Mutating an antibody Fv against ferrous iron transport protein A

The target was ferrous iron transport protein A from Eubacteriales, or possibly one domain of it. The site was a surface of strands and loops around its N-terminus and C-terminal end, together with an arginine from a helix.

Target sequence: MKGIYIPLNRVKTGQTCIVQELNATGPERRRMLDLGFIKDTEVKVMRRSPLGDPTAYFIRNTIIALRKEEASKILVKVNS

Starting Fv, heavy and light variable domains: VH: EVQLQESGAELMKPGASVKISCKATGYTFTSYNIEWIKQRPGHSLEWIGEIRPKTGKTYYNEKVKGKVTFTADASSNTAYMQLSSLTSEDSAVYYCARYLSVMDYWGQGTTLTVSS VL: DIELTQSPATLSVTPGDSVSLSCRASQSEVDVPHWYQQKSHESPRLLIKYTDERESGIPSRFSGSGSGTDFTLSINSVETEDFGVYFCQQSGYNSTTFGGGTKLDIK

The predicted pose of the binder on its target:
């Protein structure tokens, strides 16, 4: 199965995806790597705030809130 | 600067085989997939398939199964598409494109003419 | 597999007109359509990604919208360099699909 690749901010609430690539650079990239957004890591979209941003993500047994801008730089593969 | 440079135009006879190359520069070759797209004159774009240079995995459109073979050479940053048993239906422009979630950079296209 | 139906097949307009190009998907998917422009004798060029995000360097007169299965590319005040063919594209789990294209011609 080829799979579908999209930015993390476009994955629907409740879905699970796998990190494929970081388009972030410099300090932002280092922060995302430190948080565990490493290739092949599983992420679950937990919930969005009432205003639609930020969104809570479950990754490596931790919940991380990311704004749309931040999440858009994390490319993921969505399994069916 | 990201660039995909395809090999030159080909004039081929029916029944022959041809190999089209797509050389990538300006980015890490193994970090992106390469898509191959066919366009016959006056027709839409048709997805042929994808190769993932990092793993060598390939995915083909069912319509072209058995017709095409993709390879990639990470040492030369080049992807290849081989077409076999050529017919006039294979006459088209063939594009390669870089892909993770969109096709953001495209080659210039390789024109293949299959003429008896 | 997803089928993408673009309409109309051809639009004939005068520079300065505003137009809307339609792309309809046979089913909703996790990915959403992206839009490409192809001018005569050129490679396709990415215009709009993820339905509504302009690619860097694309003029603001291009915009995208839509949801579910119905998507639109809008061009406000068409310029002479905009004539060509526009394709929508969407990835599925096993394949990638392009629409049939809309040709934007000078009237």
């Amino acid at each position: 199965m080829k799979g579908i690749y999209i930015p993390l901010n476009r994955v629907k609430t409740g879905q699970t995806c796998i990190v494929q690539e970081l388009n972030a650079t410099g300090p932002e990239r280092r922060r995302m790597l430190d948080l565990g957004f490493i290739k092949d890591t599983e992420v679950k979209v937990m919930r969005r705030s009432p205003l639609g941003d930020p969104t809570a993500y479950f990754i490596r047994n931790t919940i991380i809130a990311l704004r749309k801008e931040e999440a858009s730089k994390i490319l993921v593969k969505v399994n069916s | 600067e990201v660039q995909l440079q395809e090999s030159g135009a080909e004039l081929m006879k029916p029944g022959a085989s041809v190999k089209i190359s797509c050389k990538a520069t300006g980015y890490t070759f193994t970090s992106y997939n390469i898509e191959w797209i066919k366009q016959r004159p006056g027709h839409s774009l048709e997805w042929i398939g994808e190769i993932r240079p990092k793993t060598g995995k390939t995915y083909y459109n069912e319509k072209v199964k058995g017709k095409v073979t993709f390879t990639a050479d990470a040492s030369s940053n080049t992807a290849y598409m081989q077409l076999s048993s050529l017919t006039s239906e294979d006459s088209a422009v063939y594009y390669c494109a870089r892909y993770l979630s969109v096709m953001d950079y495209w080659g210039q296209g390789t024109t293949l003419t299959v003429s008896s | 597999d997803i089928e993408l139906t673009q309409s109309p097949a051809t639009l004939s307009v005068t520079p300065g007109d505003s137009v809307s190009l339609s792309c309809r998907a046979s089913q909703s998917e996790v990915d959403v359509p992206h839009w490409y422009q192809q001018k005569s004798h050129e490679s396709p060029r990415l215009l709009i990604k993820y339905t509504d995000e302009r690619e860097s360097g694309i003029p603001s007169r291009f915009s995208g919208s839509g949801s579910g299965t119905d998507f639109t590319l809008s061009i406000n005040s068409v310029e002479t360099e905009d004539f060509g063919v526009y394709f929508c594209q969407q990835s599925g789990y096993n394949s990638t699909t392009f629409g049939g294209g809309t040709k934007l011609d000078i009237k």

Every structure and binding verdict here came from computation rather than experiment. Numbering is sequential along each chain and follows no antibody scheme. Binder residues are marked heavy or light, and all others belong to the target.

In the starting model, heavy Trp47, heavy Arg52, heavy Tyr59 and light Tyr93 gathered around the target's N-terminus. CDR-H3 lay against target Tyr5, Glu21 and Leu75, while light Asp52 and light Glu53 formed salt bridges with target Arg10.

1. Light S91P replaced a CDR-L3 serine that only grazed target Lys2 and Ile4. The mutation seemed to help predicted binding, and this variant became the parent. The proline rested against Ile4, and heavy Glu50 gained a salt bridge to Lys2, although heavy Arg52 also came near that like charge and contacts with Lys39 and Glu21 lapsed. Proline probably offered the isoleucine a better nonpolar partner, and it may have stiffened the loop.

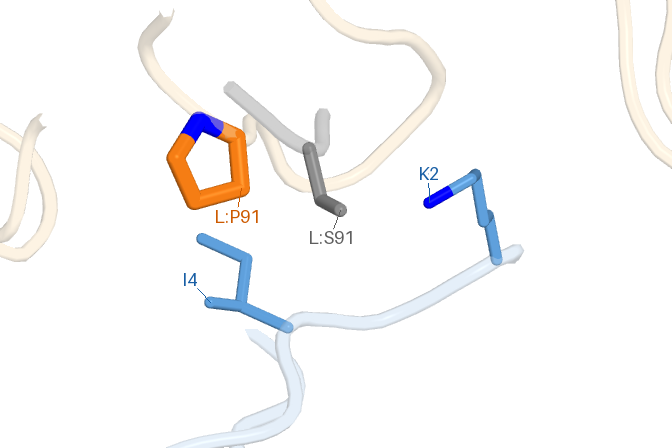
Light S91P beside target Lys2 and Ile4, with the old side chain in gray, the new one in orange and target residues in blue. Dashes in these pictures mark polar contacts in a single prediction; the text counts only contacts that most of the models share.

2. Heavy Y99T in CDR-H3 came with light N94D in CDR-L3. The tyrosine had brushed target Lys2, and the asparagine Met1 and Lys2. The predicted interface was better than the parent's, so both mutations were carried forward. The threonine made no stable contact, the aspartate stayed peripheral, and the salt bridge from heavy Glu50 to Lys2 disappeared. The contacts did not explain the gain.

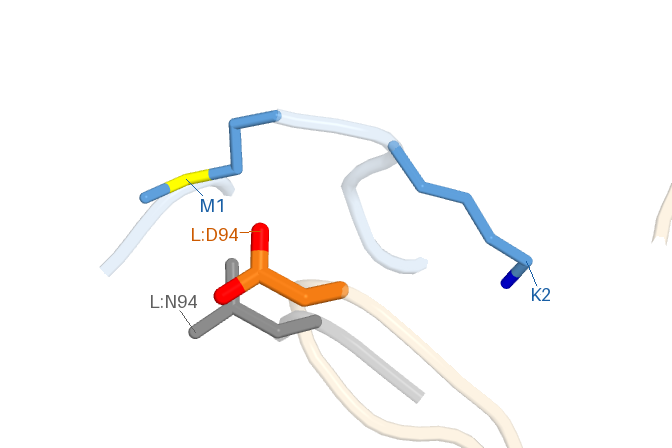
Light N94D near target Met1 and Lys2.

3. Heavy E50D shortened a CDR-H2 glutamate at the fringe of target Lys2, while light V30E replaced a CDR-L1 valine lying against Ile4 and Ile6. This form was predicted to perform far worse than the parent and was dropped. It could not be placed reliably on the target. A carboxylate beside two isoleucines was a plausible problem, since they cannot replace the water it gives up, but the heavy mutation may have contributed.

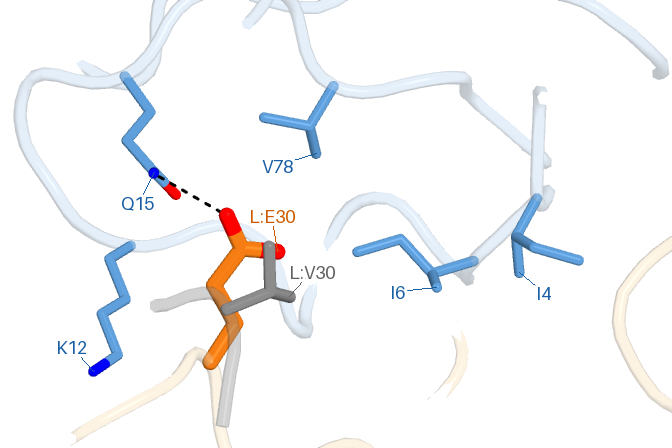
Light V30E with target Ile4, Ile6, Lys12, Gln15 and Val78.

4. Heavy N33F and light P33S changed residues in CDR-H1 and CDR-L1, neither of which had a consistent target contact. All told, the variant was predicted to bind more strongly, and it became the parent. The phenylalanine packed against target Tyr5, the serine made no lasting contact, and the backbone of light Ser28 gained a hydrogen bond to Lys12. Aromatic packing could account for the gain, but so could a CDR-L1 loop freed of its proline.

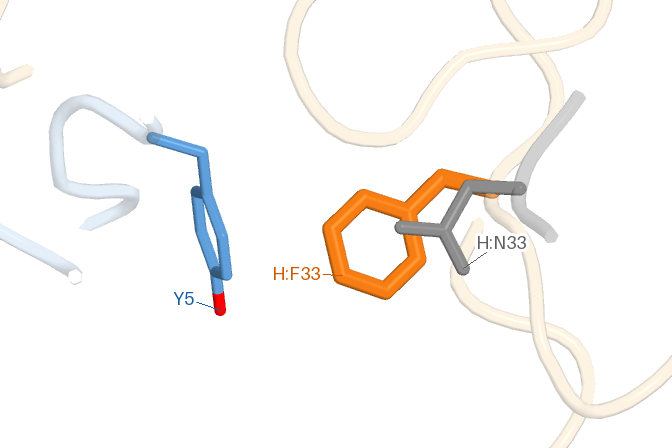
Heavy N33F beside target Tyr5.

5. Light G92Q added a side chain to a CDR-L3 glycine whose backbone hydrogen-bonded to target Lys2. It seemed to hurt predicted binding badly and was not kept. The glutamine only skimmed Ile4, the hydrogen bond was gone, and light Asp31 no longer packed against Lys12. The loop probably needed glycine's small size or unusual backbone angles to approach the target so closely.

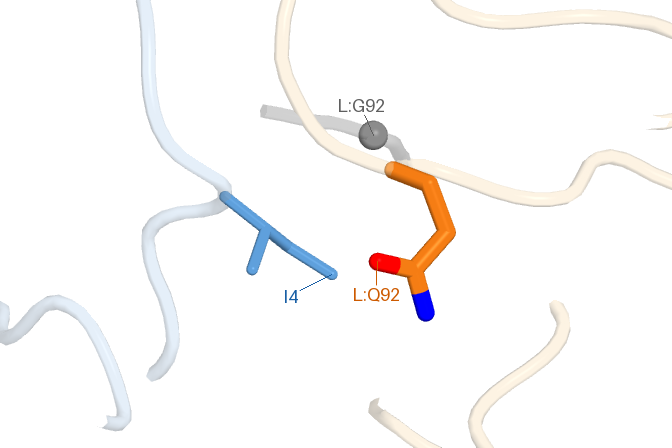
Light G92Q near target Ile4, with the parent laid onto the variant's pose.

6. Heavy S101W replaced a small CDR-H3 residue that sat against target Tyr5. The computed interface was far worse, and the parent stayed. Tryptophan reached Tyr5, Gln20 and Leu75, but heavy Leu100 lost Leu75, light Asp31 lost its salt bridge to Lys12, and light Tyr50 stopped packing against Arg10. The bulky ring apparently made its own contacts at the expense of others across both chains.

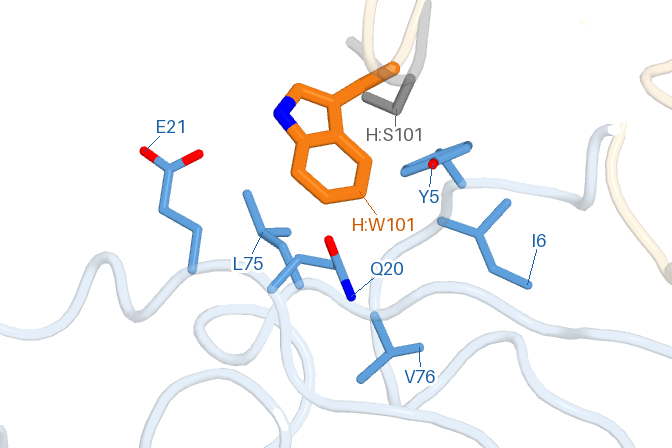
Heavy S101W among target residues including Tyr5, Gln20 and Leu75.

7. Light Y50R changed the CDR-L2 tyrosine that covered target Pro7 and Arg10 and hydrogen-bonded to Arg10 through its own backbone. In the prediction this form performed far worse than the parent, and it was discarded. No dependable binding pose emerged. A positive charge here would probably repel Arg10 and compete for the nearby light-chain carboxylates.

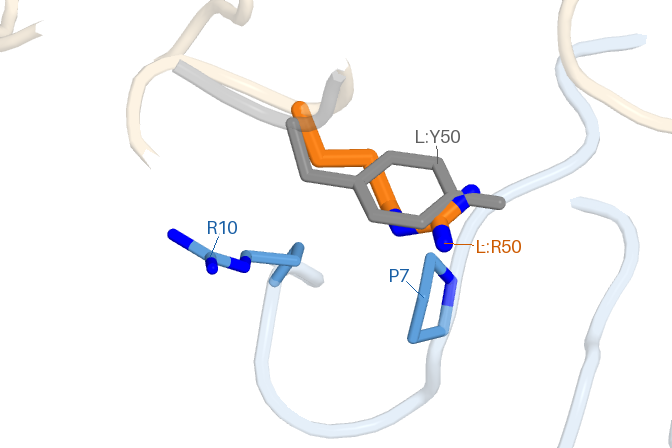
Light Y50R laid onto the parent's pose, with target Pro7 and Arg10.

8. Light V30H and light Y50L altered the valine on target Ile4 and Ile6 and the tyrosine on Pro7 and Arg10. Overall, the variant was expected to bind about as well as the parent, which was retained. Histidine kept Ile4, and light Val32 picked up Ile6. Leucine kept Pro7 and the backbone hydrogen bond to Arg10, while heavy Ser101 lost Tyr5 and light Asp31 lost Lys12. At least in this pairing, light position 50 seemed able to manage with a nonpolar side chain that had no ring.

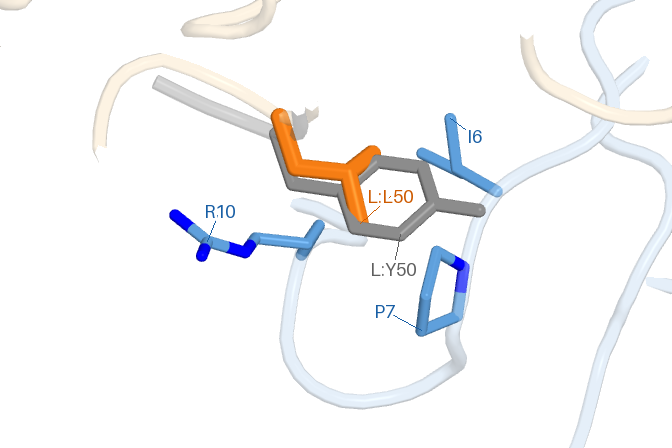
Light Y50L with target Ile6, Pro7 and Arg10.

9. Heavy S101K and light Y50P replaced the serine against target Tyr5 and the tyrosine against Pro7 and Arg10. Together they seemed very damaging to modelled binding, and neither was kept. The pose was too uncertain to read contacts from. Lysine may have crowded the serine's space, or proline may have distorted the backbone that bonded to Arg10.

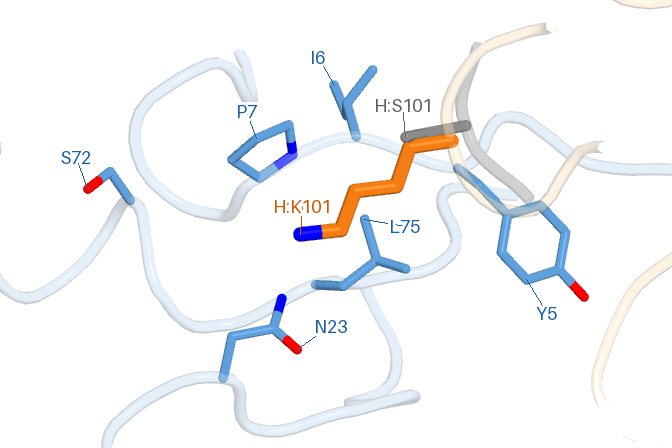
Heavy S101K laid onto the parent's pose, with target residues including Tyr5, Pro7 and Leu75.

10. Heavy Y59R replaced a CDR-H2 tyrosine resting on target Met1 and Lys2. The predicted interface was much poorer than the parent's, so the mutation was rejected. The model gave no trustworthy placement. Arginine removed an aromatic surface and brought positive charge toward a lysine and the target's amino terminus, either of which could have been costly.

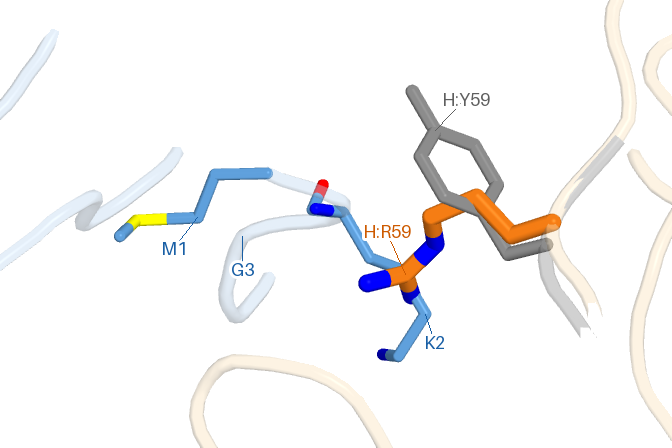
Heavy Y59R laid onto the parent's pose, with target Met1, Lys2 and Gly3.

11. Heavy Y59F removed the hydroxyl from the ring on target Met1 and Lys2, and light V30L enlarged the valine on Ile4 and Ile6. This form was computed to perform roughly on a par with the parent and did not replace it. Both residues kept those partners, and leucine also reached Val78. CDR-L1 traded several other contacts, and heavy Arg52 lost its hydrogen bond to Tyr5. Gains and losses may have cancelled, with the ring at heavy position 59 apparently mattering more than its hydroxyl.

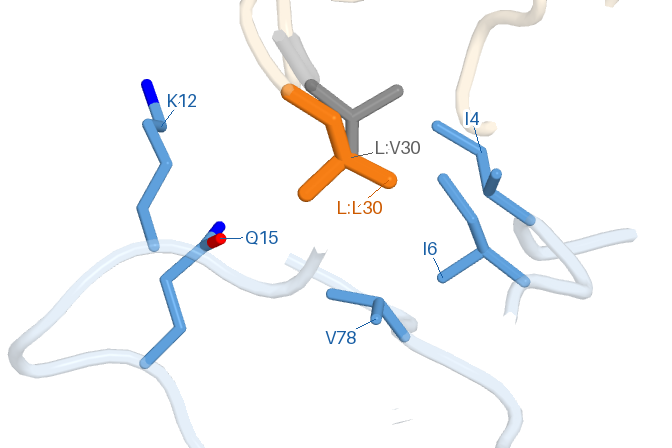
Light V30L with target Ile4, Ile6, Lys12, Gln15 and Val78.

12. Heavy S101Q changed the serine on target Tyr5, and light D94S changed an aspartate in marginal contact with Met1 and Lys2. All told, the variant was predicted to bind much more weakly and was set aside. No convincing complex was obtained. Glutamine is uncharged, so the result fitted a size limit at heavy position 101, although losing a negative charge near Lys2 could also have mattered.

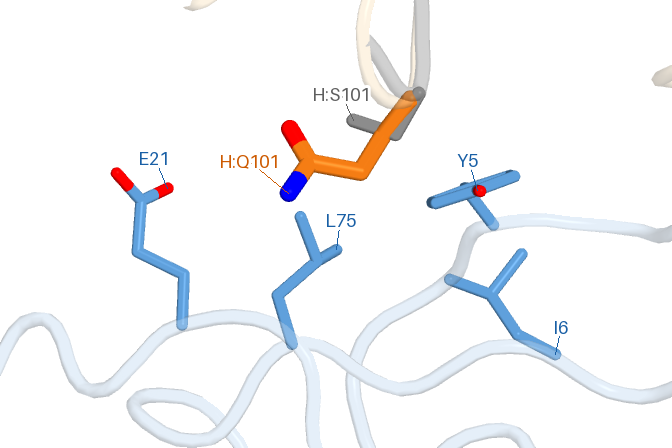
Heavy S101Q laid onto the parent's pose, with target Tyr5, Ile6, Glu21 and Leu75.

13. Heavy Y59L and light D94H both lay by target Met1 and Lys2, which the tyrosine packed against and the aspartate only brushed. The pair seemed to hurt predicted binding severely, and the parent stood. Leucine held only Lys2, histidine met Met1, and heavy Glu50 gained a salt bridge to Lys2. However, heavy Trp47 lost Lys2, and heavy Arg52 lost its hydrogen bonds to Tyr5 and the Lys2 backbone. That network was probably worth more than the new ion pair.

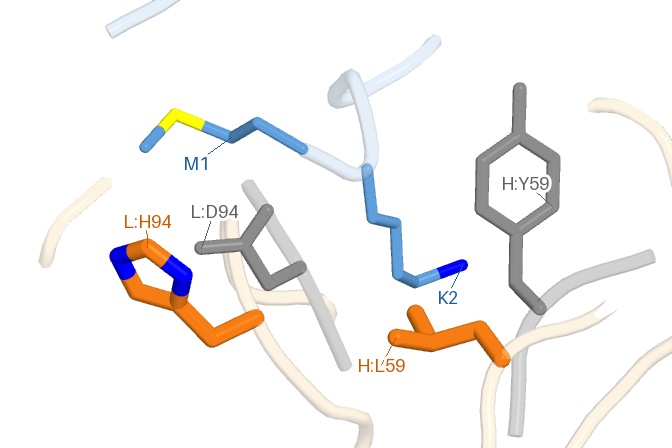
Heavy Y59L and light D94H around target Met1 and Lys2.

14. Heavy E50Y, at the edge of target Lys2, was combined with light Y93F. That CDR-L3 tyrosine touched Met1, Ile4, Val78, Asn79 and Ser80, hydrogen-bonded to Gln15, and paired backbone to backbone with Lys2 and Gly3. The modelled interface was far worse than the parent's, and both mutations were dropped. The pose shifted, with phenylalanine keeping the packing and the Gly3 bond but losing the bonds to Gln15 and Lys2. The new heavy tyrosine lay against Lys2, while heavy Trp47 lost that contact and heavy Arg52 lost both hydrogen bonds. Crowding at Lys2, the missing hydroxyl, or both could have been responsible.

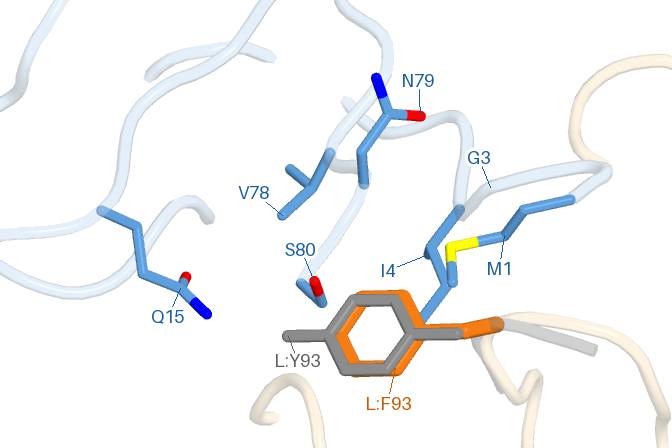
Light Y93F with target Met1, Gly3, Ile4, Gln15, Val78, Asn79 and Ser80.

15. Light E29K reversed the charge of a CDR-L1 residue that made only glancing contact with target Ile4, Lys12 and Gln15. Its predicted performance was about level with that of the parent, which stayed in place. The lysine just reached Lys12, light Val30 lost Ile6, and light Asp31 lost its salt bridge. The position was probably too peripheral to matter much, and the Lys12 salt bridge appeared dispensable.

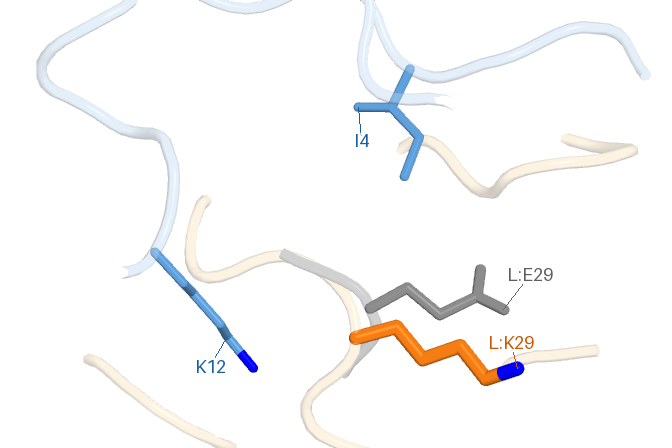
Light E29K near target Ile4 and Lys12.

16. Heavy Y59L and light Y93S removed two rings, the first on target Met1 and Lys2 and the second spanning Met1, Ile4 and the C-terminal residues. On balance, the variant was expected to bind far more weakly, and it was not kept. Serine preserved the backbone bonds to Lys2 and Gly3 but lost the packing and the Gln15 bond. Leucine touched only Lys2, and heavy Arg52 no longer packed against Tyr5. Heavy Glu35 and heavy Glu50 both gained salt bridges to Lys2, which apparently could not make up for the lost aromatic surface.

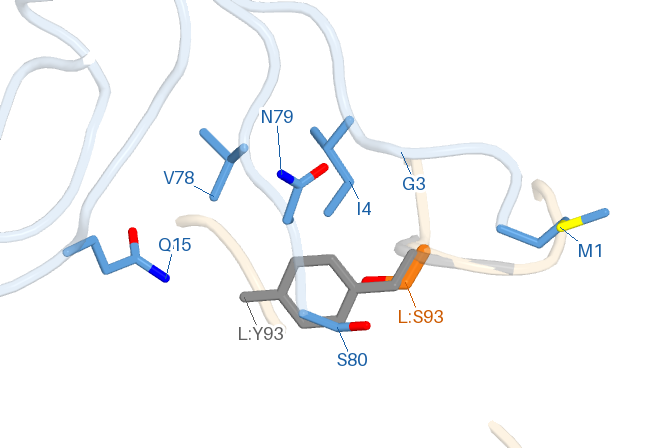
Light Y93S with target Met1, Gly3, Ile4, Gln15, Val78, Asn79 and Ser80.

17. Heavy S101L replaced the serine on target Tyr5, and light T51I changed a CDR-L2 threonine with no persistent target contact. The mutations seemed to weaken predicted binding greatly, so the parent was kept. Leucine touched Tyr5, Ile6 and Leu75, isoleucine found no steady partner, and light Val32 lost Arg10. These contacts hardly explained so large a drop, though it matched the other variants that enlarged heavy Ser101.

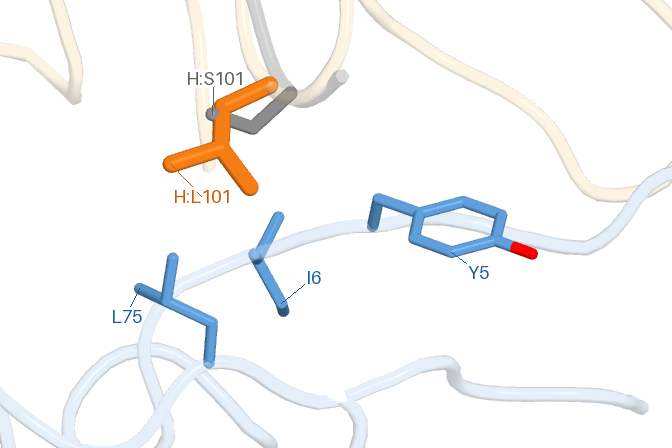
Heavy S101L with target Tyr5, Ile6 and Leu75.

The best design overall was variant 4, which carried heavy N33F and Y99T along with light P33S, S91P and N94D. Its interface was modelled with confidence, and its predicted binding was far better than that of the starting Fv.

Final sequences: VH: EVQLQESGAELMKPGASVKISCKATGYTFTSYFIEWIKQRPGHSLEWIGEIRPKTGKTYYNEKVKGKVTFTADASSNTAYMQLSSLTSEDSAVYYCARTLSVMDYWGQGTTLTVSS VL: DIELTQSPATLSVTPGDSVSLSCRASQSEVDVSHWYQQKSHESPRLLIKYTDERESGIPSRFSGSGSGTDFTLSINSVETEDFGVYFCQQPGYDSTTFGGGTKLDIK

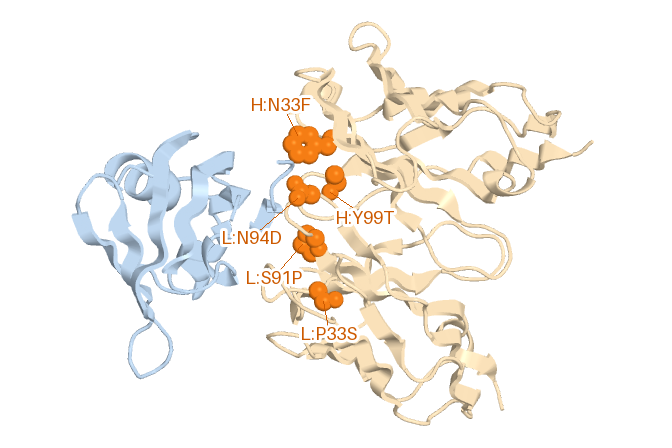
The final complex, with the target in pale blue, the binder in pale orange and side chains that differ from the start as orange spheres.

The predictions favored a binder that held the target's N-terminal stretch with aromatic rings and backbone hydrogen bonds. On the light chain, that meant Tyr93 spanning both ends of the target, glycine at position 92 and proline at 91 against target Ile4. On the heavy chain, it meant Trp47 and Arg52 at target Lys2, with tyrosine or phenylalanine at position 59. Heavy Phe33 and a small heavy Ser101 suited target Tyr5, although among the retained mutations only light S91P was tested alone.

Farther along the site, the models preferred uncharged side chains at light position 30, over target Ile4, and tyrosine or leucine at light position 50, over Pro7, with light Asp52 and light Glu53 pairing with Arg10. They disfavored arginine at light 50 or heavy 59 and added bulk at heavy 101 or light 92. Glutamate at light 30, proline at light 50, leucine at heavy 59 and replacements for light Tyr93 also looked unfavorable, though only on the evidence of paired mutations. Extra salt bridges to target Lys2 did not rescue predicted binding once the packing around it was disturbed.